# Shaping an antibody against a PepSY-type surface

The antibody in this study covers a patch of short helical turns, strands and loops on the peptidase propeptide and YPEB domain protein from Halieaceae, possibly just one domain of it. The patch is largely polar, mixing serines and glutamines with charged and a few greasy side chains.

The target sequence is MKLILRSMLLLTLTTPISVLMAHDDHGVISEDAAVQIANKTVKQMTFKDMGFQVGQLDSGWKSVSIENIDVVDSKDGFYVVSVTNKSAQEMVYLKIGMKGNVIEARGTNDF

The starting antibody Fv is VH: EVQLLESGGGLVQPGGSLRLSCAASGLTVSESEMTWVRQAPGKGLEWVSGISGNDGDTYYADSVKGRFTISRDNSKNTLYLQMNSLRAEDTAVYYCAKVFPLGPFGNYWGQGTLVTVSS VL: DIQMTQSPSSLSASVGDRVTITCRSSQGISNEFAWYQQKPEKAPQSLIYAASRLQSGVPSRFSGSGSGTDFTLTISNLQPEDFATYYCQQSSGGRVTFGGGTKVEIK

Here is the predicted structure of the unmutated complex.
Amino acid sequence: MKLILRSMLLLTLTTPISVLMAHDDHGVISEDAAVQIANKTVKQMTFKDMGFQVGQLDSGWKSVSIENIDVVDSKDGFYVVSVTNKSAQEMVYLKIGMKGNVIEARGTNDF
Amino acid sequence: EVQLLESGGGLVQPGGSLRLSCAASGLTVSESEMTWVRQAPGKGLEWVSGISGNDGDTYYADSVKGRFTISRDNSKNTLYLQMNSLRAEDTAVYYCAKVFPLGPFGNYWGQGTLVTVSS
Amino acid sequence: DIQMTQSPSSLSASVGDRVTITCRSSQGISNEFAWYQQKPEKAPQSLIYAASRLQSGVPSRFSGSGSGTDFTLTISNLQPEDFATYYCQQSSGGRVTFGGGTKVEIK
């Protein structure tokens, strides 16, 4: 449901939207793109320590549903995206730049 | 609301075996990192064993490796600790725990179950 | 394994005092670090997560600080209900280590 609505909104703007969840060189990524990047990043973090303040995540994070990922703040130059692991009752926050680069991951929303 | 309820403790002779159970609600054991932590009378907390969510990788303290086995039954949402070749120094209250030191959600501990290993 | 050296092992203080408990790891760790309070005959309860953040319902007189190898729990304005044993905990690579504990006795 959420992806369908967001994909339809993105389609009104240009080209193949399923591939354009990320930004171009000159644009600010959408909130939907930030959510998709957070989803991918959290799953990548189950495989290795990616150098964030939060180390490697438990493999239980592989099952996190995208419906539990929300943009909770938008500041100068970045989004704050919460990722809630409801089945395990855990949460982390990602700082994602407006170009889609993941800057930081923390257990707290103090960005 | 998360609840963790341990059972299966009791008195056992050295060399004996015992299986502890931890019934969980409010979280999914198969998708959570779960642990057993013990506390001998008058002593501090000692981590015993853990199991990762999904992949089910298991981890053991050196003091119990080869004697204890952590496992889970996903259909019952239950964590287990099989304890074999028990020794007097295994005497402790055993807690089932969900510990997550990073997030704002709490850590969850059961009430503990006492295991006494004596002749 | 990572060793967690907690000090002091015990202390006595008066109501209203400021007390400090330290925990040192044998190597650098992330902020996957927590403090617990345990009262007699009870399971431990979370006080501080992510090294410095108060758990919900914990009084603001508790604070945590530190990073890398050195971590500190501070109790300002000590109250009678703060009589307890305190433990630090780190998590790394699927393994967990607790400090040896600090028993706080109120005079």

All structures and binding effects here come from computation, not laboratory experiments. Numbering runs sequentially along each chain, without an antibody numbering scheme. Binder residues are marked heavy or light, and all others belong to the target. Each design is compared with the current lead, initially the starting antibody.

## 1. Heavy N54W/P104V/F105L

Is it true that heavy N54W/P104V/F105L binds about as well as the current lead? No, predicted binding is far worse.

In the lead, heavy Asn54 in CDR-H2 hydrogen-bonds to the Ser59 backbone and lies against Gly60. In CDR-H3, heavy Pro104 grazes Gly107 and heavy Phe105 rests on Met91. Tryptophan may crowd the first site, but the variant has no reliable pose, and the three effects cannot be separated.

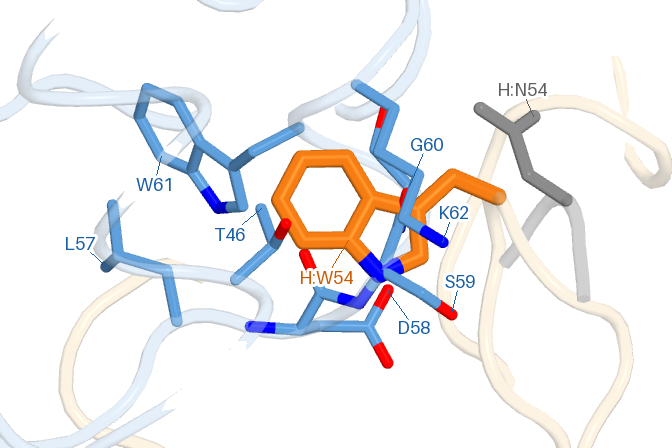
Heavy N54W on the lead's pose near Ser59, Gly60 and Lys62, with the old side chain gray, the new one orange and target residues blue. The close-ups each come from a single predicted structure, whose polar contacts are dashed; the text follows the consensus of the predictions, so the two can differ.

## 2. Heavy P104H

What is the expected effect of heavy P104H? It should weaken binding greatly.

Heavy Pro104 only brushes Gly107, which hardly explains the loss, and the variant cannot be placed confidently. Proline restricts the backbone, so it may help hold CDR-H3 in shape.

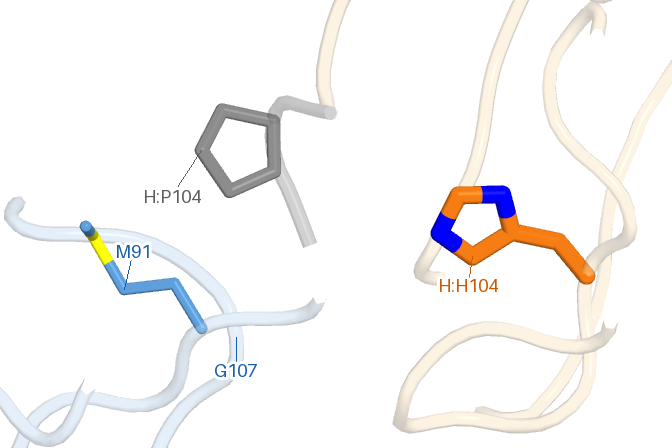
Heavy P104H on the lead's pose near Met91 and Gly107.

## 3. Heavy G53S/L102V with light N31K

Imagine the lead with heavy G53S/L102V and light N31K: how would its affinity compare? Predicted affinity is much lower.

Heavy Gly53 makes backbone hydrogen bonds with Asp58, Ser59 and Gly60, an approach that may leave little room for a side chain. Heavy Leu102 meets Val54, and light Asn31 meets Gln53. No dependable pose shows which contact suffers.

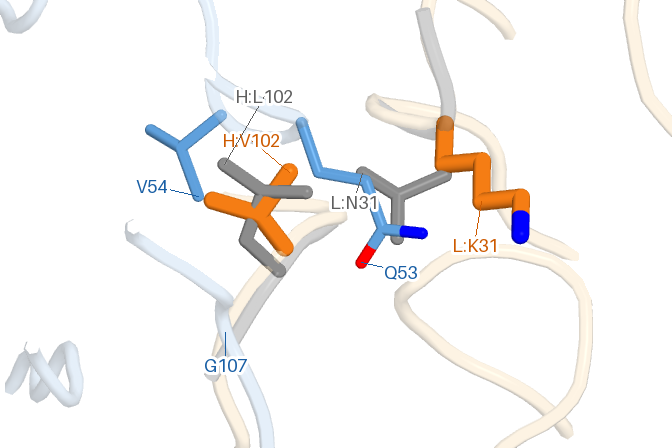
Heavy L102V and light N31K on the lead's pose near Gln53 and Val54.

## 4. Heavy D55S/F100H/Y108F

Does heavy D55S/F100H/Y108F leave binding about the same? No, it is predicted to bind far worse.

Heavy Asp55 forms a salt bridge with Lys62 that serine cannot reproduce. Heavy Phe100 lies against Glu90, and heavy Tyr108 against Gln89. Losing the charge pair is a plausible cause, but the new pose is uncertain and no mutation is isolated.

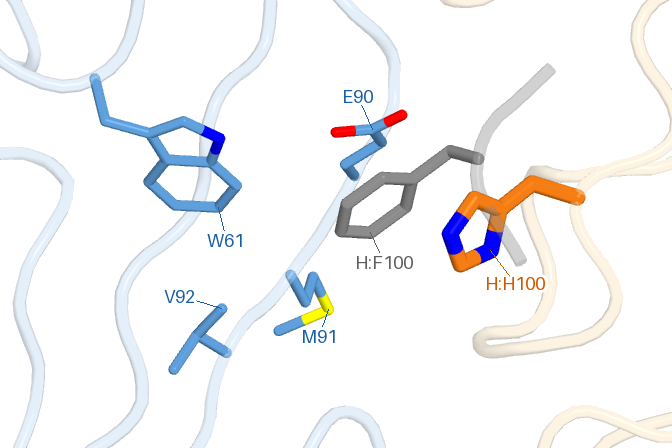
Heavy F100H near Trp61, Glu90 and Val92.

## 5. Heavy L27Y

What should heavy L27Y do to binding? A large loss is expected.

Heavy Leu27 in CDR-H1 scarcely reaches Ser87 and Gln89, and the variant yields no trustworthy pose, so contacts offer little explanation. Perhaps the larger ring disturbs the loop, where heavy Thr28 hydrogen-bonds to Ser87, backbone to backbone.

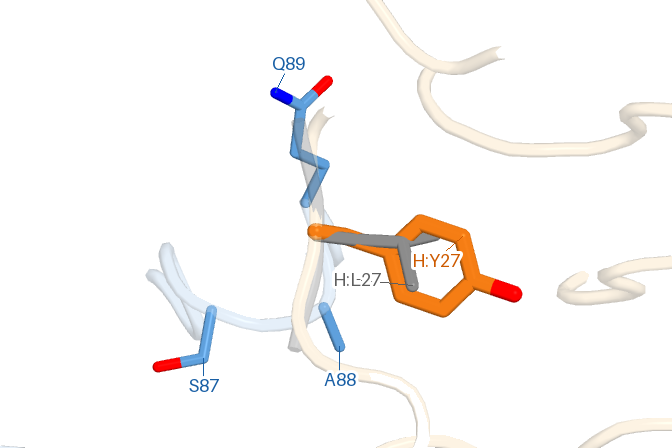
Heavy L27Y near Ser87, Ala88 and Gln89.

## 6. Heavy G26P/K98E/F105L

Suppose the lead carries heavy G26P/K98E/F105L: where would its affinity fall? It is modelled as far lower.

Heavy Lys98 lies against Ala88 and forms a salt bridge with Glu90, so glutamate would replace attraction with repulsion. Heavy Gly26 skims Gln89, and heavy Phe105 covers Met91. The charge reversal is suspect, though it comes with two other changes and no clear pose.

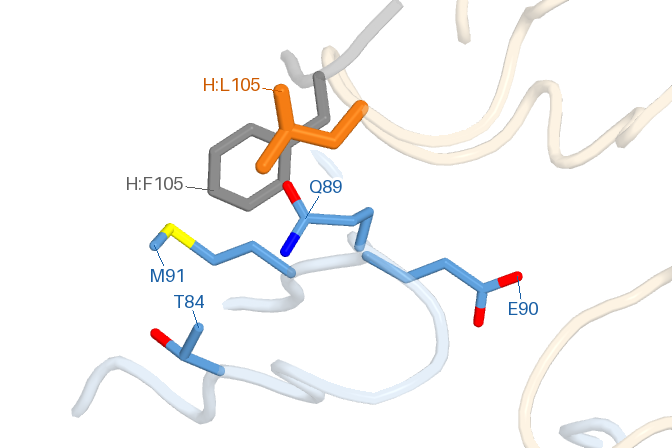
Heavy F105L on the lead's pose near Gln89, Glu90 and Met91.

## 7. Heavy E33A/N54S/D55G

Are heavy E33A/N54S/D55G and the lead about equal? No, the variant's predicted binding is much weaker.

Alanine removes the like charge that heavy Glu33 holds against Asp58. The other mutations remove the heavy Asn54 amide beside Ser59 and the heavy Asp55 salt bridge to Lys62. With no settled pose, any relief from repulsion cannot be weighed against those losses.

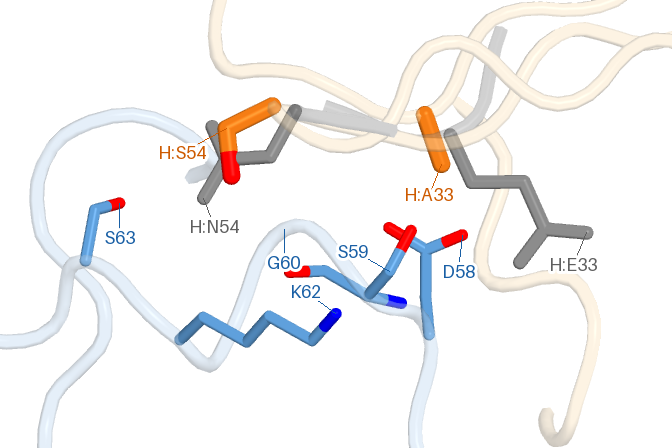
Heavy N54S and E33A on the lead's pose near Asp58, Ser59 and Lys62.

## 8. Heavy E33A

What is expected from heavy E33A alone? It is expected to diminish binding.

Separating two acids sounds helpful, but heavy Glu33 also fits against Asp58. That fit, or support for neighbouring loops, may outweigh the repulsion. The variant's pose is too uncertain to tell.

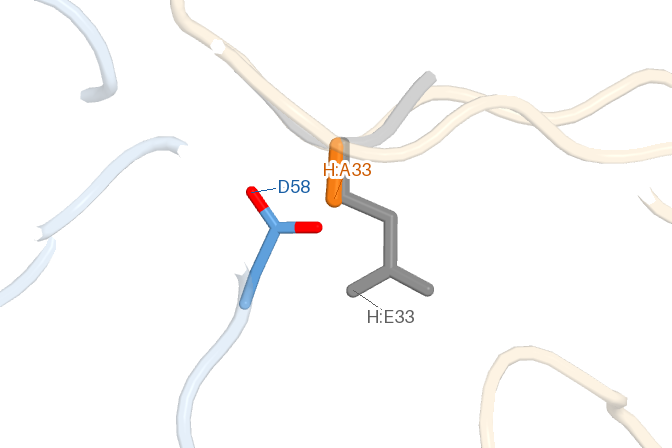
Heavy E33A on the lead's pose near Asp58.

## 9. Heavy E31K

Picture the lead with only heavy E31K: how does its affinity compare? The computed affinity is far lower.

Heavy Glu31 in CDR-H1 hydrogen-bonds to Ser63 and Ser87. Lysine is longer, positive and unable to accept hydrogen bonds with its side chain, so it may suit these serines poorly. No convincing pose emerges.

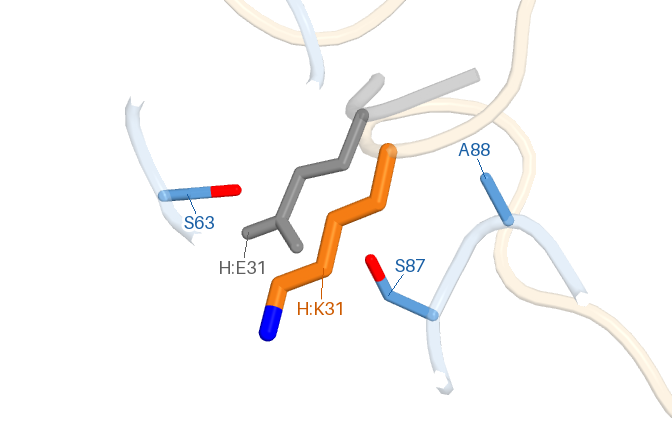
Heavy E31K on the lead's pose near Ser63 and Ser87.

## 10. Heavy E31S

Is it true that heavy E31S matches the lead? No, it is predicted to bind worse.

The drop is milder than with lysine. Serine could in principle inherit one of glutamate's hydrogen bonds to Ser63 and Ser87, but it gives no secure pose. A hydroxyl alone seems insufficient here.

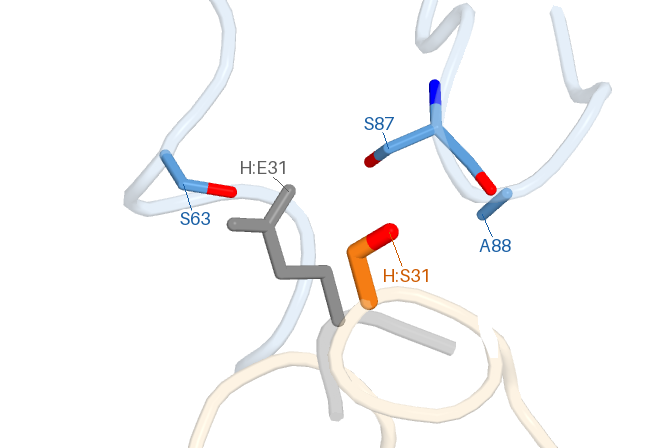
Heavy E31S on the lead's pose near Ser63 and Ser87.

## 11. Heavy N54S

What effect should heavy N54S have by itself? Binding is expected to fall sharply.

Serine may be too short to reproduce the contacts of heavy Asn54 with Ser59 and Gly60, though no reliable pose confirms this. All three designs replacing this asparagine fare badly, suggesting that the amide's size and polarity both matter.

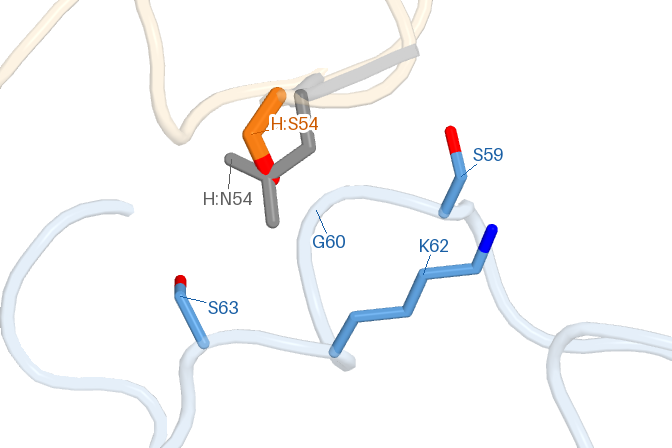
Heavy N54S on the lead's pose near Ser59, Gly60 and Ser63.

## 12. Heavy L102I

Imagine changing only heavy L102I: how would affinity compare? Predicted affinity is higher, and this design becomes the current lead.

Both side chains rest on Val54, so the contact partner does not explain the gain. Isoleucine keeps leucine's size and greasiness while branching nearer the backbone, which may improve the fit or steady CDR-H3.

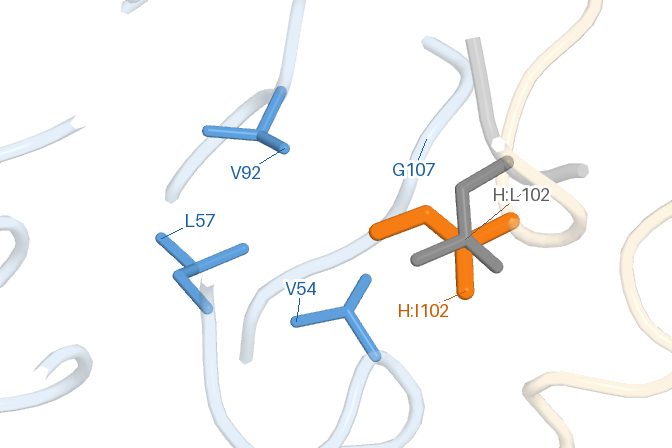
Heavy L102I near Val54, Leu57 and Val92.

## 13. Heavy S32N

Does heavy S32N bind about as well as the current lead? No, its modelled binding is far worse.

In this lead, heavy Ser32 hydrogen-bonds to the Ser87 backbone and sits against Ala88. Asparagine may be too bulky for that space, although its own position cannot be established.

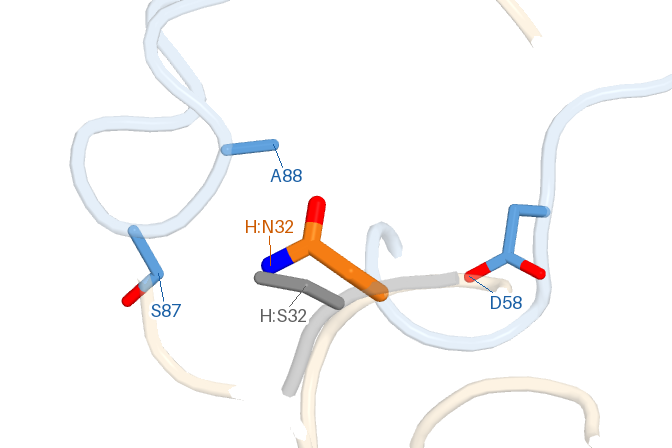
Heavy S32N near Asp58, Ser87 and Ala88.

## 14. Heavy S52E

What is the expected effect of heavy S52E? It should diminish binding considerably.

Like heavy Ser52 in CDR-H2, the glutamate hydrogen-bonds to Ser59, but it also brings negative charge close to Asp58. Meanwhile heavy Asn54 loses the hydrogen bonds it makes in this lead to Ser63 and the Gly60 backbone. Repulsion and a disturbed loop probably both contribute.

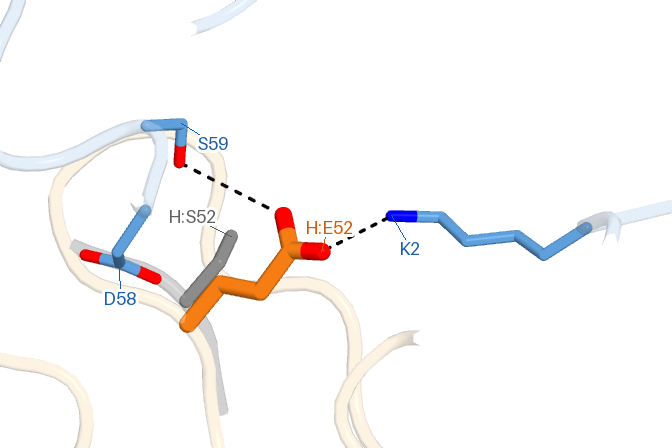
Heavy S52E near Asp58 and Ser59.

## 15. Heavy Y108F with light N31G/E32N

Suppose the lead gains heavy Y108F and light N31G/E32N: how would affinity compare? It is predicted to be higher, so this design becomes the current lead.

Heavy Phe108 keeps the tyrosine's contact with Gln89. In CDR-L1, light Gly31 trades asparagine's packing against Gln53 for a backbone-to-backbone hydrogen bond, perhaps because glycine can approach more closely. Light Glu32 grazes Gln56, whereas light Asn32 grazes Val54. Heavy Glu31 loses its hydrogen bond to Ser63. The gain belongs to the three mutations together.

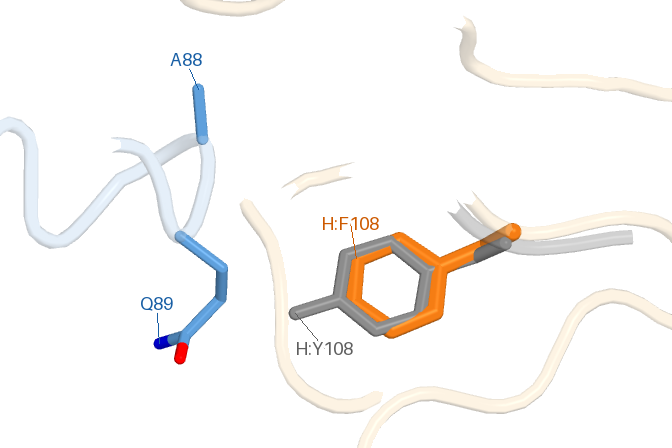
Heavy Y108F near Ala88 and Gln89.

## 16. Heavy E31D/G53R with light Y49R

Is heavy E31D/G53R with light Y49R on a par with the lead? No, predicted binding is far weaker.

Aspartate shortens heavy Glu31, which touches Ser63 and hydrogen-bonds to Ser87. Arginine adds bulk where heavy Gly53 meets Asp58 through Gly60, while framework residue light Tyr49 only skims Thr108. Crowding is plausible, but there is no dependable pose and no isolated cause.

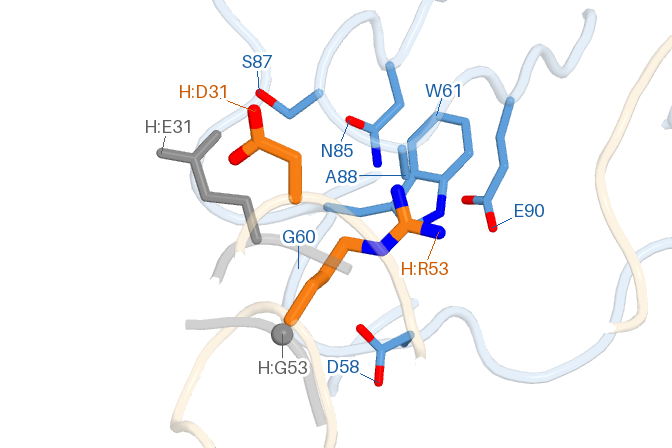
Heavy G53R and E31D on the lead's pose near Asp58, Gly60 and Ser87.

## 17. Heavy G53S

What should heavy G53S do alone? A large drop in binding is expected.

Serine touches and hydrogen-bonds to Asp58, but glycine's backbone bonds disappear and the pose shifts. Heavy Glu31 now lies against Gly60, and heavy Gly103 gains a backbone bond to Gly107. In exchange, heavy Glu31 stops packing against Ser87, and heavy Ser32 loses Ser87 and Ala88. Even a small side chain seems to displace the antibody.

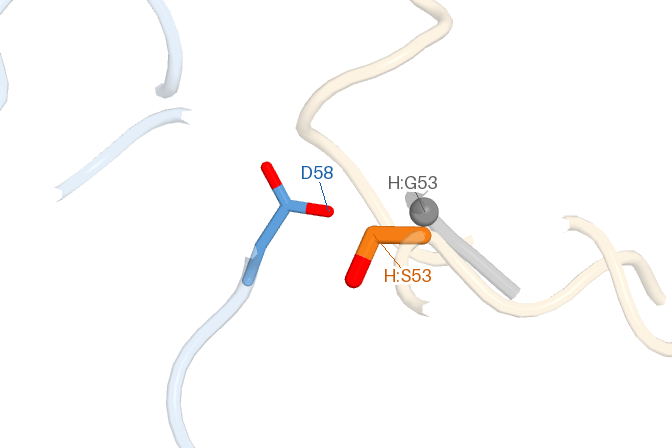
Heavy G53S near Asp58, with the old binder laid onto the new pose.

## 18. Heavy E31T

Imagine the lead with only heavy E31T: how would affinity compare? Predicted affinity is roughly unchanged, and the lead stays.

Threonine keeps the hydrogen bond to Ser87 without glutamate's packing on Ser63 and Ser87, while heavy Ser32 loses its bond to the Ser87 backbone. Negative charge therefore seems dispensable here. The contacts do not explain why threonine fares better than serine, which was tried in a different lead.

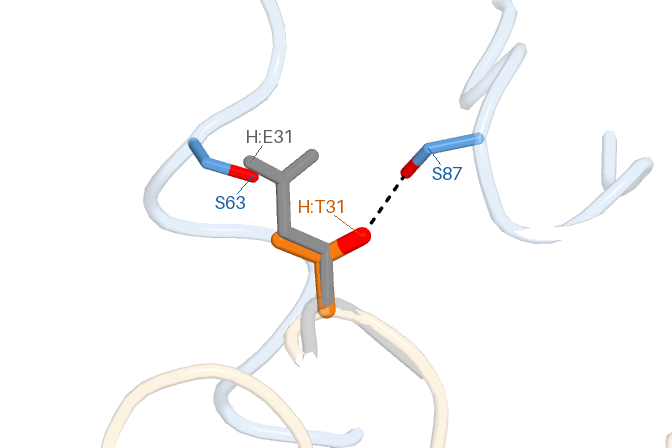
Heavy E31T near Ser63 and Ser87.

## What the predictions favor

Design 15 is the best overall, carrying heavy L102I/Y108F and light N31G/E32N. It is predicted to bind far better than the start, with moderate confidence in its interface.

Its sequence is VH: EVQLLESGGGLVQPGGSLRLSCAASGLTVSESEMTWVRQAPGKGLEWVSGISGNDGDTYYADSVKGRFTISRDNSKNTLYLQMNSLRAEDTAVYYCAKVFPIGPFGNFWGQGTLVTVSS VL: DIQMTQSPSSLSASVGDRVTITCRSSQGISGNFAWYQQKPEKAPQSLIYAASRLQSGVPSRFSGSGSGTDFTLTISNLQPEDFATYYCQQSSGGRVTFGGGTKVEIK

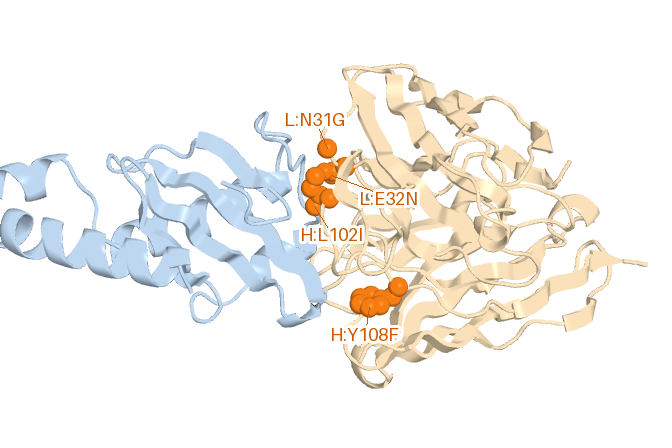
The final complex, with the target pale blue, the binder pale orange and side chains differing from the start as orange spheres.

The predictions favor a close, polar fit against Asp58 through Ser63: serine at heavy 52, glycine at heavy 53 and asparagine at heavy 54. Beside Ser87 and Ala88, they favor a small serine at heavy 32 and glutamate or threonine at heavy 31.

Salt bridges join heavy Asp55 to Lys62, heavy Lys98 to Glu90 and light Arg53 to Asp110, though none is tested alone. Val54 suits isoleucine at heavy 102. Aromatic rings at heavy 100 and 108 cover Glu90 and Gln89, and light Gly31 meets the Gln53 backbone.

The predictions argue against a side chain at heavy 53, a new acid at heavy 52, lysine at heavy 31 and extra bulk at heavy 32. They also favor keeping heavy Leu27, Glu33 and Pro104, whose faint or seemingly unfavorable contacts understate the modelled cost of replacing them.